The target is a MaoC family dehydratase.

Target sequence: MPSDIPQSVVGEELPKGVFTSTVVVDCEHIEKMLHKATRNQFTFYSDEPERLGGDATHPAPLAYIVAGIGF

Starting minibinder, the initial reference: SNNHTKMRVIIDTKAVIDYDKETGKLSVVVNQTANIIFESGEVIVLSGGAELEVDVPESATDEEVRRLAFRIKSRLEAIAALKIYLKLKKLLQ

Predicted starting complex, target first:
Amino acid sequence: MPSDIPQSVVGEELPKGVFTSTVVVDCEHIEKMLHKATRNQFTFYSDEPERLGGDATHPAPLAYIVAGIGF
Amino acid sequence: SNNHTKMRVIIDTKAVIDYDKETGKLSVVVNQTANIIFESGEVIVLSGGAELEVDVPESATDEEVRRLAFRIKSRLEAIAALKIYLKLKKLLQ
Repeated sequence: MPSDIPQSVVGEELPKGVFTSTVVVDCEHIEKMLHKATRNQFTFYSDEPERLGGDATHPAPLAYIVAGIGF
Repeated sequence: SNNHTKMRVIIDTKAVIDYDKETGKLSVVVNQTANIIFESGEVIVLSGGAELEVDVPESATDEEVRRLAFRIKSRLEAIAALKIYLKLKKLLQ
């Protein structure tokens, strides 16, 4: 079973090589703009502001992506 | 409402890291393939990628270069995923 979290590089003192990883997320629409995501032991949600049809209860999908760039 | 849509999103990433200590060039190239699998069994396949080359200071230790390389890789993976996201949104509009 492939790892959901990439492992550290094996074998080289300097960073060189080919590295692969697989990430699997299951997503389920709940209601309106609310969605549930599951990855391994983690559960998290996404919503949208009211102007976009949501209830602003959780971050928007784009906010998660932008945060990922900044982490 | 009980009208739910379920999907499984699988991102497979291939990253190629190359560091030339003589020139000080660190290159990271990321390619991703997304398989979006719907409850119906329908599958959408999308691809994305990102790359960056940087100059590494001569004073950097091997450990510092390694940390930088993996930080770049992680950020390029997020950028590649954003491109896949945008492609999917256009497809499903």

All structures, and the effects judged from their interfaces, are computed rather than measured.

## Mutant 1

What does p.Val9Lys/p.Asp18Ala/p.Phe70Leu do to the binder?

Predicted binding is greatly reduced, and the reference stays. Originally, binder Val9 forms a backbone hydrogen bond with target Val25, Asp18 grazes target Pro15 and Lys16, and helix residue Phe70 rests against target Phe19. The mutant cannot be placed reliably on the target, and no single change can be blamed.

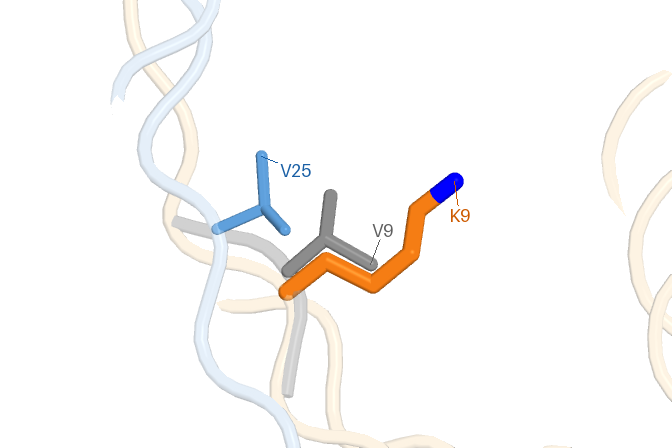
The p.Val9Lys change beside target Val25, with the old side chain gray, the new one orange and the target blue. Dashes in these pictures mark polar contacts in a single prediction; the text goes by what most predictions agree on, which may be fewer bonds.

## Mutant 2

How does p.Thr5Lys/p.Asp62Glu/p.Ser74Arg fare?

It is computed to be favorable and becomes the reference. Binder loop position 5 keeps its backbone hydrogen bond to target His29. On the helix, Asp62 sits near the likewise negative target Glu13, whereas Glu62 brushes target Leu14. Arg74 just reaches target Phe71, where serine has no lasting contact. Less charge repulsion and longer reach may both help, but their effects are not separated.

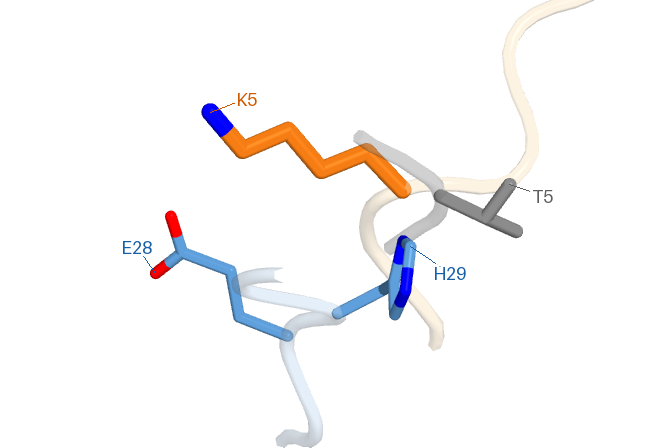
The p.Thr5Lys change with target Glu28 and His29.

## Mutant 3

What follows from p.Arg8His?

Predicted binding is reduced, so arginine stays. On the binder strand, Arg8 lies against target Val24 and forms a salt bridge with target Asp26. Histidine, shorter and mostly uncharged, offers only a hydrogen bond to that aspartate, suggesting that length and charge matter here.

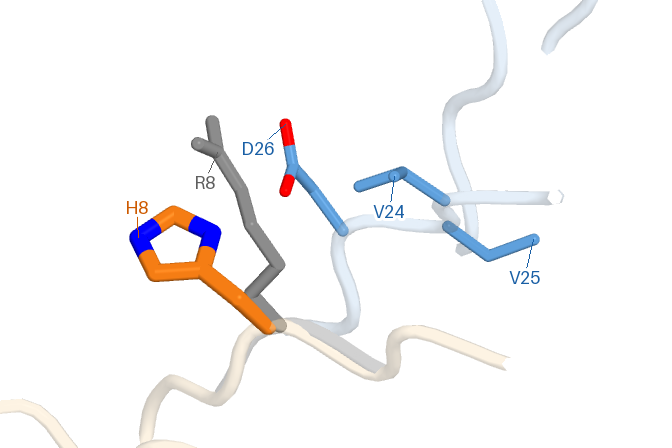
The p.Arg8His change with target Val24, Val25 and Asp26.

## Mutant 4

What about p.Lys5Thr/p.Arg74Asp/p.Leu82Phe?

The combination is computed to be unfavorable and is dropped. Binder Thr5 retains the backbone bond to target His29, but Asp74 loses the light touch on target Phe71. Phe82 meets target Leu62 as well as leucine's partner, target Ile65, so an extra contact does not guarantee an overall gain.

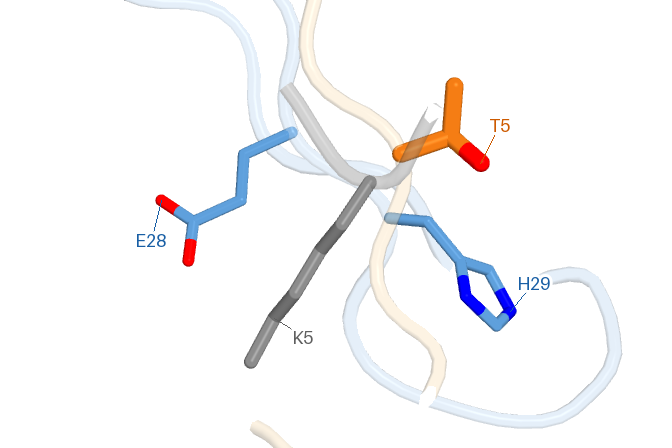
The p.Lys5Thr change beside target Glu28 and His29.

## Mutant 5

How does p.Val16Ala compare?

Predicted binding is essentially unchanged, and valine stays. Either residue at this binder strand position only skims target Gly17 and Val18, so trimming the side chain probably removes little.

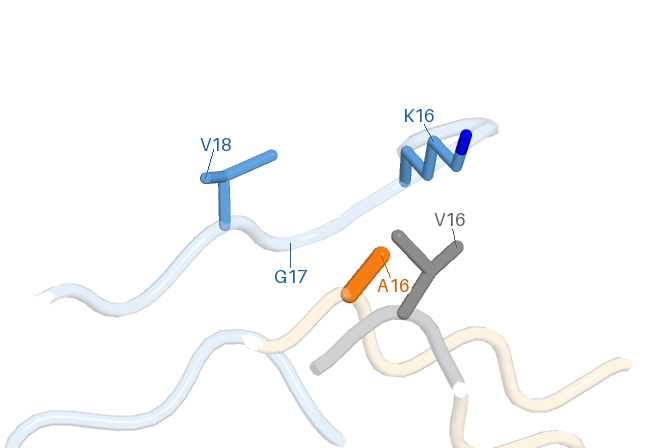
The p.Val16Ala change with target Lys16, Gly17 and Val18.

## Mutant 6

What is the effect of p.Tyr19Phe?

It is computed to be roughly neutral and is not kept. Without its hydroxyl, this binder strand residue no longer leans on target Pro15, and the salt bridge from binder Asp18 to target Lys16 also disappears. Neither contact seems essential.

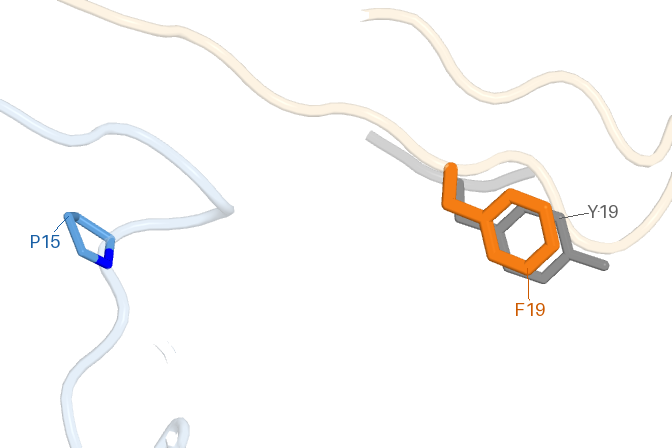
The p.Tyr19Phe change near target Pro15.

## Mutant 7

What happens with p.Ile79Met?

Predicted binding stays level, leaving the reference in place. Both hydrophobic side chains reach from the binder helix to target Ile69. Elsewhere, binder Arg66 gains contact with target Pro15, while binder Asp18 loses its salt bridge.

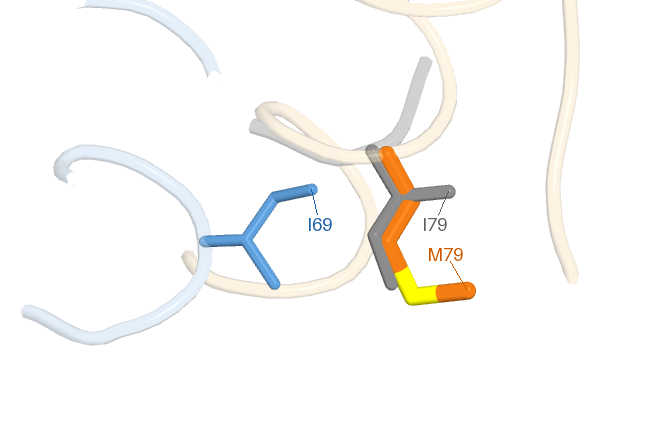
The p.Ile79Met change beside target Ile69.

## Mutant 8

Where does p.Ala78Thr lead?

The computed effect is about neutral, and the change is set aside. Like alanine, binder Thr78 sits against Gly68 and Ile69 of a target helix, and it adds a hydrogen bond to that glycine's backbone. Losses elsewhere may offset this: binder Asp18 parts from target Lys16, and binder Val65 from target Pro15.

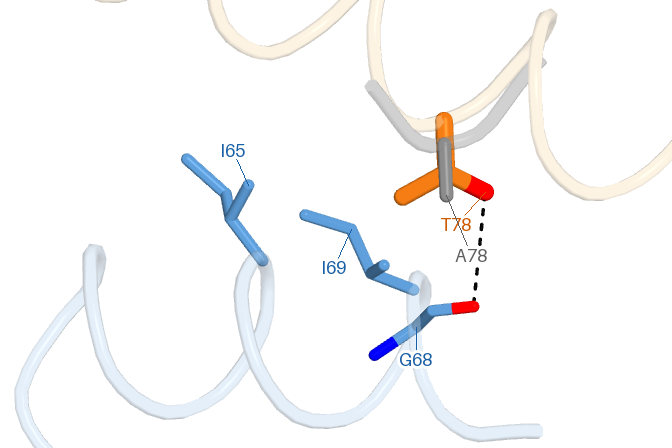
The p.Ala78Thr change with target Ile65, Gly68 and Ile69.

## Mutant 9

How does p.Thr13Ile/p.Arg66Lys/p.Arg74Leu compare?

It is computed to be strongly unfavorable and is discarded. Binder position 13 keeps its backbone bond to target Ser21, and position 66 still meets target Leu14. Leu74 gives up only a glancing contact with target Phe71, so the contacts do not explain so large a drop.

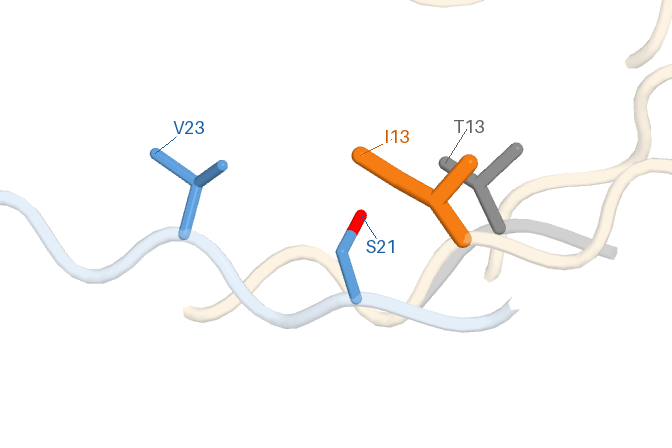
The p.Thr13Ile change with target Ser21 and Val23.

## Mutant 10

What comes of p.Lys5Leu/p.Lys6Tyr/p.Ile79His?

Predicted binding is reduced, and the reference stands. Binder positions 5 and 6 keep their respective contacts with target His29 and Glu28. His79, however, scarcely reaches target Ile69, against which isoleucine nestles. A polar ring may suit that hydrophobic spot poorly, though removing two positive charges near target Glu28 could also contribute.

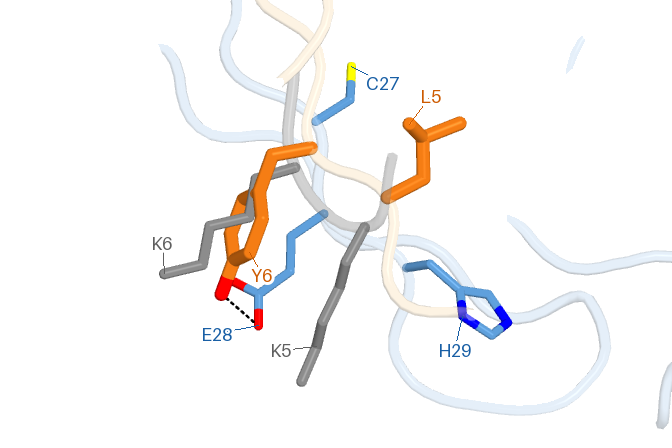
The p.Lys5Leu/p.Lys6Tyr changes with target Cys27, Glu28 and His29.

## Mutant 11

What does p.Ile11Leu do?

It leaves predicted binding about the same, so isoleucine remains. Either binder residue bonds to target Val23 through the backbone, which may explain why a similar side chain is tolerated. Binder Asp18 again loses its salt bridge without evident cost.

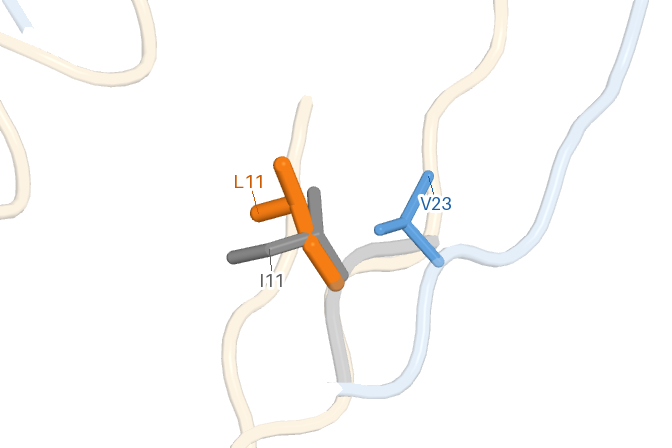
The p.Ile11Leu change beside target Val23.

## Mutant 12

How does p.Lys6Trp/p.Arg8Gly/p.Val9Met fare?

Predicted binding is sharply reduced, and none of these changes is kept. In the reference, binder Lys6 contacts target Glu28, Arg8 engages target Val24 and Asp26, and Val9 pairs with target Val25. The mutant has no dependable modelled arrangement. Glycine cannot form the salt bridge and may loosen the strand, but its share is unknown.

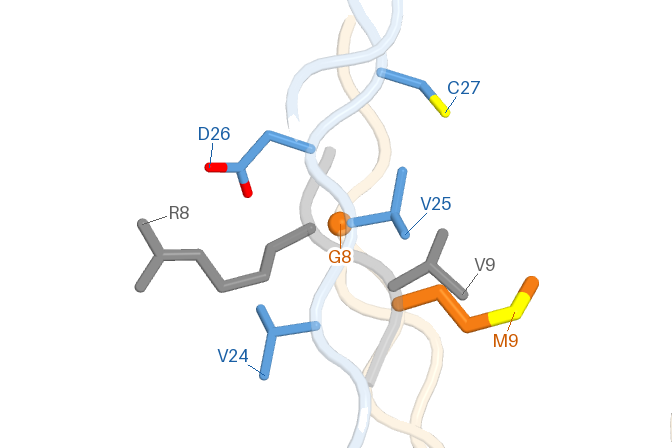
The p.Arg8Gly/p.Val9Met changes with target Val24, Val25, Asp26 and Cys27.

## Mutant 13

What is the effect of p.Ala78Pro?

Predicted binding is improved, making this the reference. Binder Pro78 lies against target Gly68 and Ile69 just as alanine does, so the contacts offer no clear reason. Proline often disrupts helices, but here its rigid ring may give a local fit that neither alanine nor threonine provides.

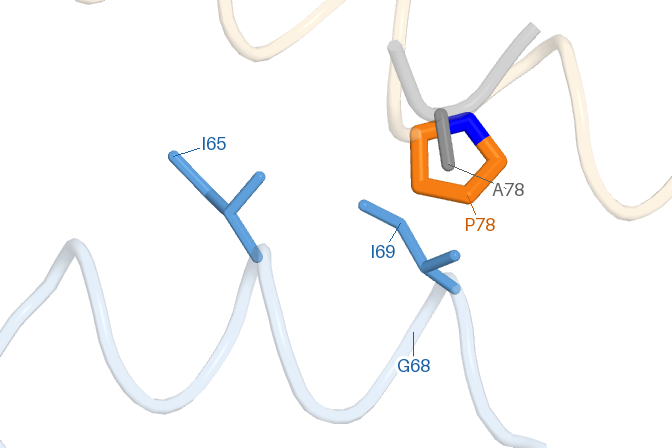
The p.Ala78Pro change with target Ile65, Gly68 and Ile69.

## Mutant 14

What happens with p.Ser1Asp?

It is computed to make little difference and is not adopted. Neither residue at the binder's N-terminus holds a contact with the target, so the new charge probably has no partner there.

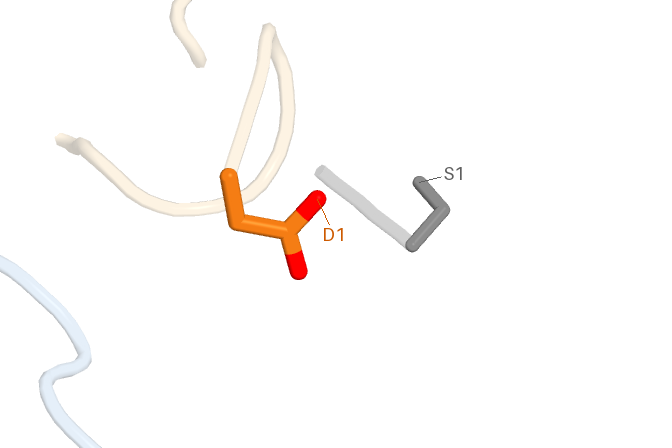
The p.Ser1Asp change, with the old binder laid onto the new pose and no target residue near enough to draw.

## Mutant 15

What does p.Phe70Leu do alone?

Predicted binding is about unchanged, and phenylalanine stays. Binder Leu70 still meets target Phe19, now joined by binder Lys73. This suggests that the first mutant's predicted loss involves p.Val9Lys or p.Asp18Ala, although the reference has since changed.

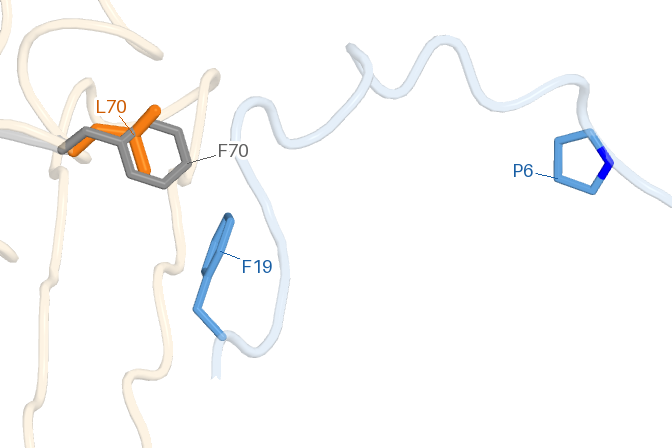
The p.Phe70Leu change with target Pro6 and Phe19.

## Mutant 16

What follows from p.Met7Trp?

The change is computed to be favorable and is kept. Binder strand position 7 retains its backbone bond to target Cys27, and the broad indole ring now also lies against target Cys27, His29 and His35, plausibly covering surface that methionine leaves open. Binder Lys5 gains a salt bridge with target Glu28 and another hydrogen bond to the backbone of target His29, while binder Arg75 loses one to the backbone of target Ile69.

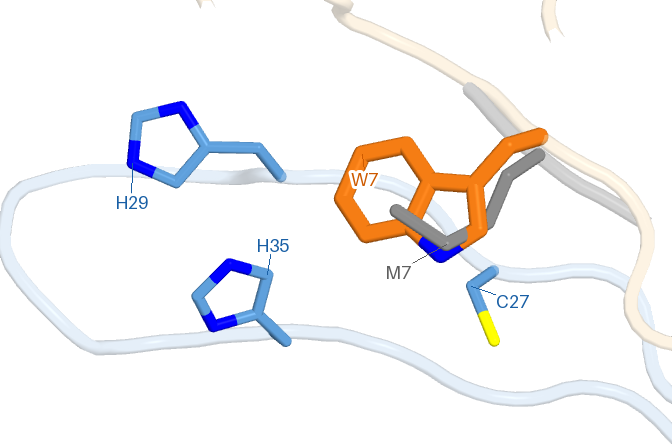
The p.Met7Trp change with target Cys27, His29 and His35.

## The resulting design

Which design comes out best overall?

It carries p.Thr5Lys/p.Met7Trp/p.Asp62Glu/p.Ser74Arg/p.Ala78Pro. Its predicted binding is greatly improved over the start, and its interface is modelled with confidence.

Final sequence: SNNHKKWRVIIDTKAVIDYDKETGKLSVVVNQTANIIFESGEVIVLSGGAELEVDVPESATEEEVRRLAFRIKRRLEPIAALKIYLKLKKLLQ

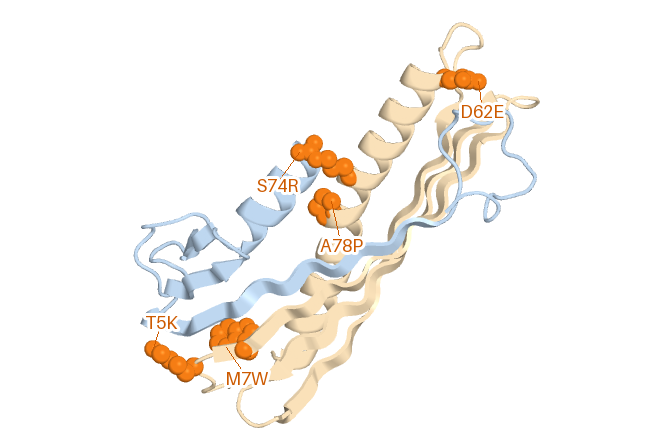
The whole final complex, with the target pale blue, the binder pale orange and side chains that differ from the start as orange spheres.

## What the target wants

What do the predictions favor in a binder?

They favor an extended strand whose alternating residues, from binder position 5 to 17, pair through the backbone with the target from His29 back to Gly17. Along it, single changes support a large aromatic at 7, facing target Cys27, His29 and His35, and a long, positive side chain at 8, facing target Val24 and Asp26.

The binder helix adds a mostly hydrophobic surface: phenylalanine or leucine at 70 for target Phe19, proline at 78 for target Gly68 and Ile69, isoleucine or methionine at 79 for target Ile69, and Leu82 and Tyr85 for target Ile65. Binder Lys5, Glu62 and Arg74 are supported as a group.

The predictions argue against shortening binder Arg8. Less certainly, because these changes come only in combinations, they discourage replacing binder Val9, Thr13 or Arg74, or putting a polar residue at 79. The modest swaps at binder positions 1, 11, 16 and 19 bring no predicted gain.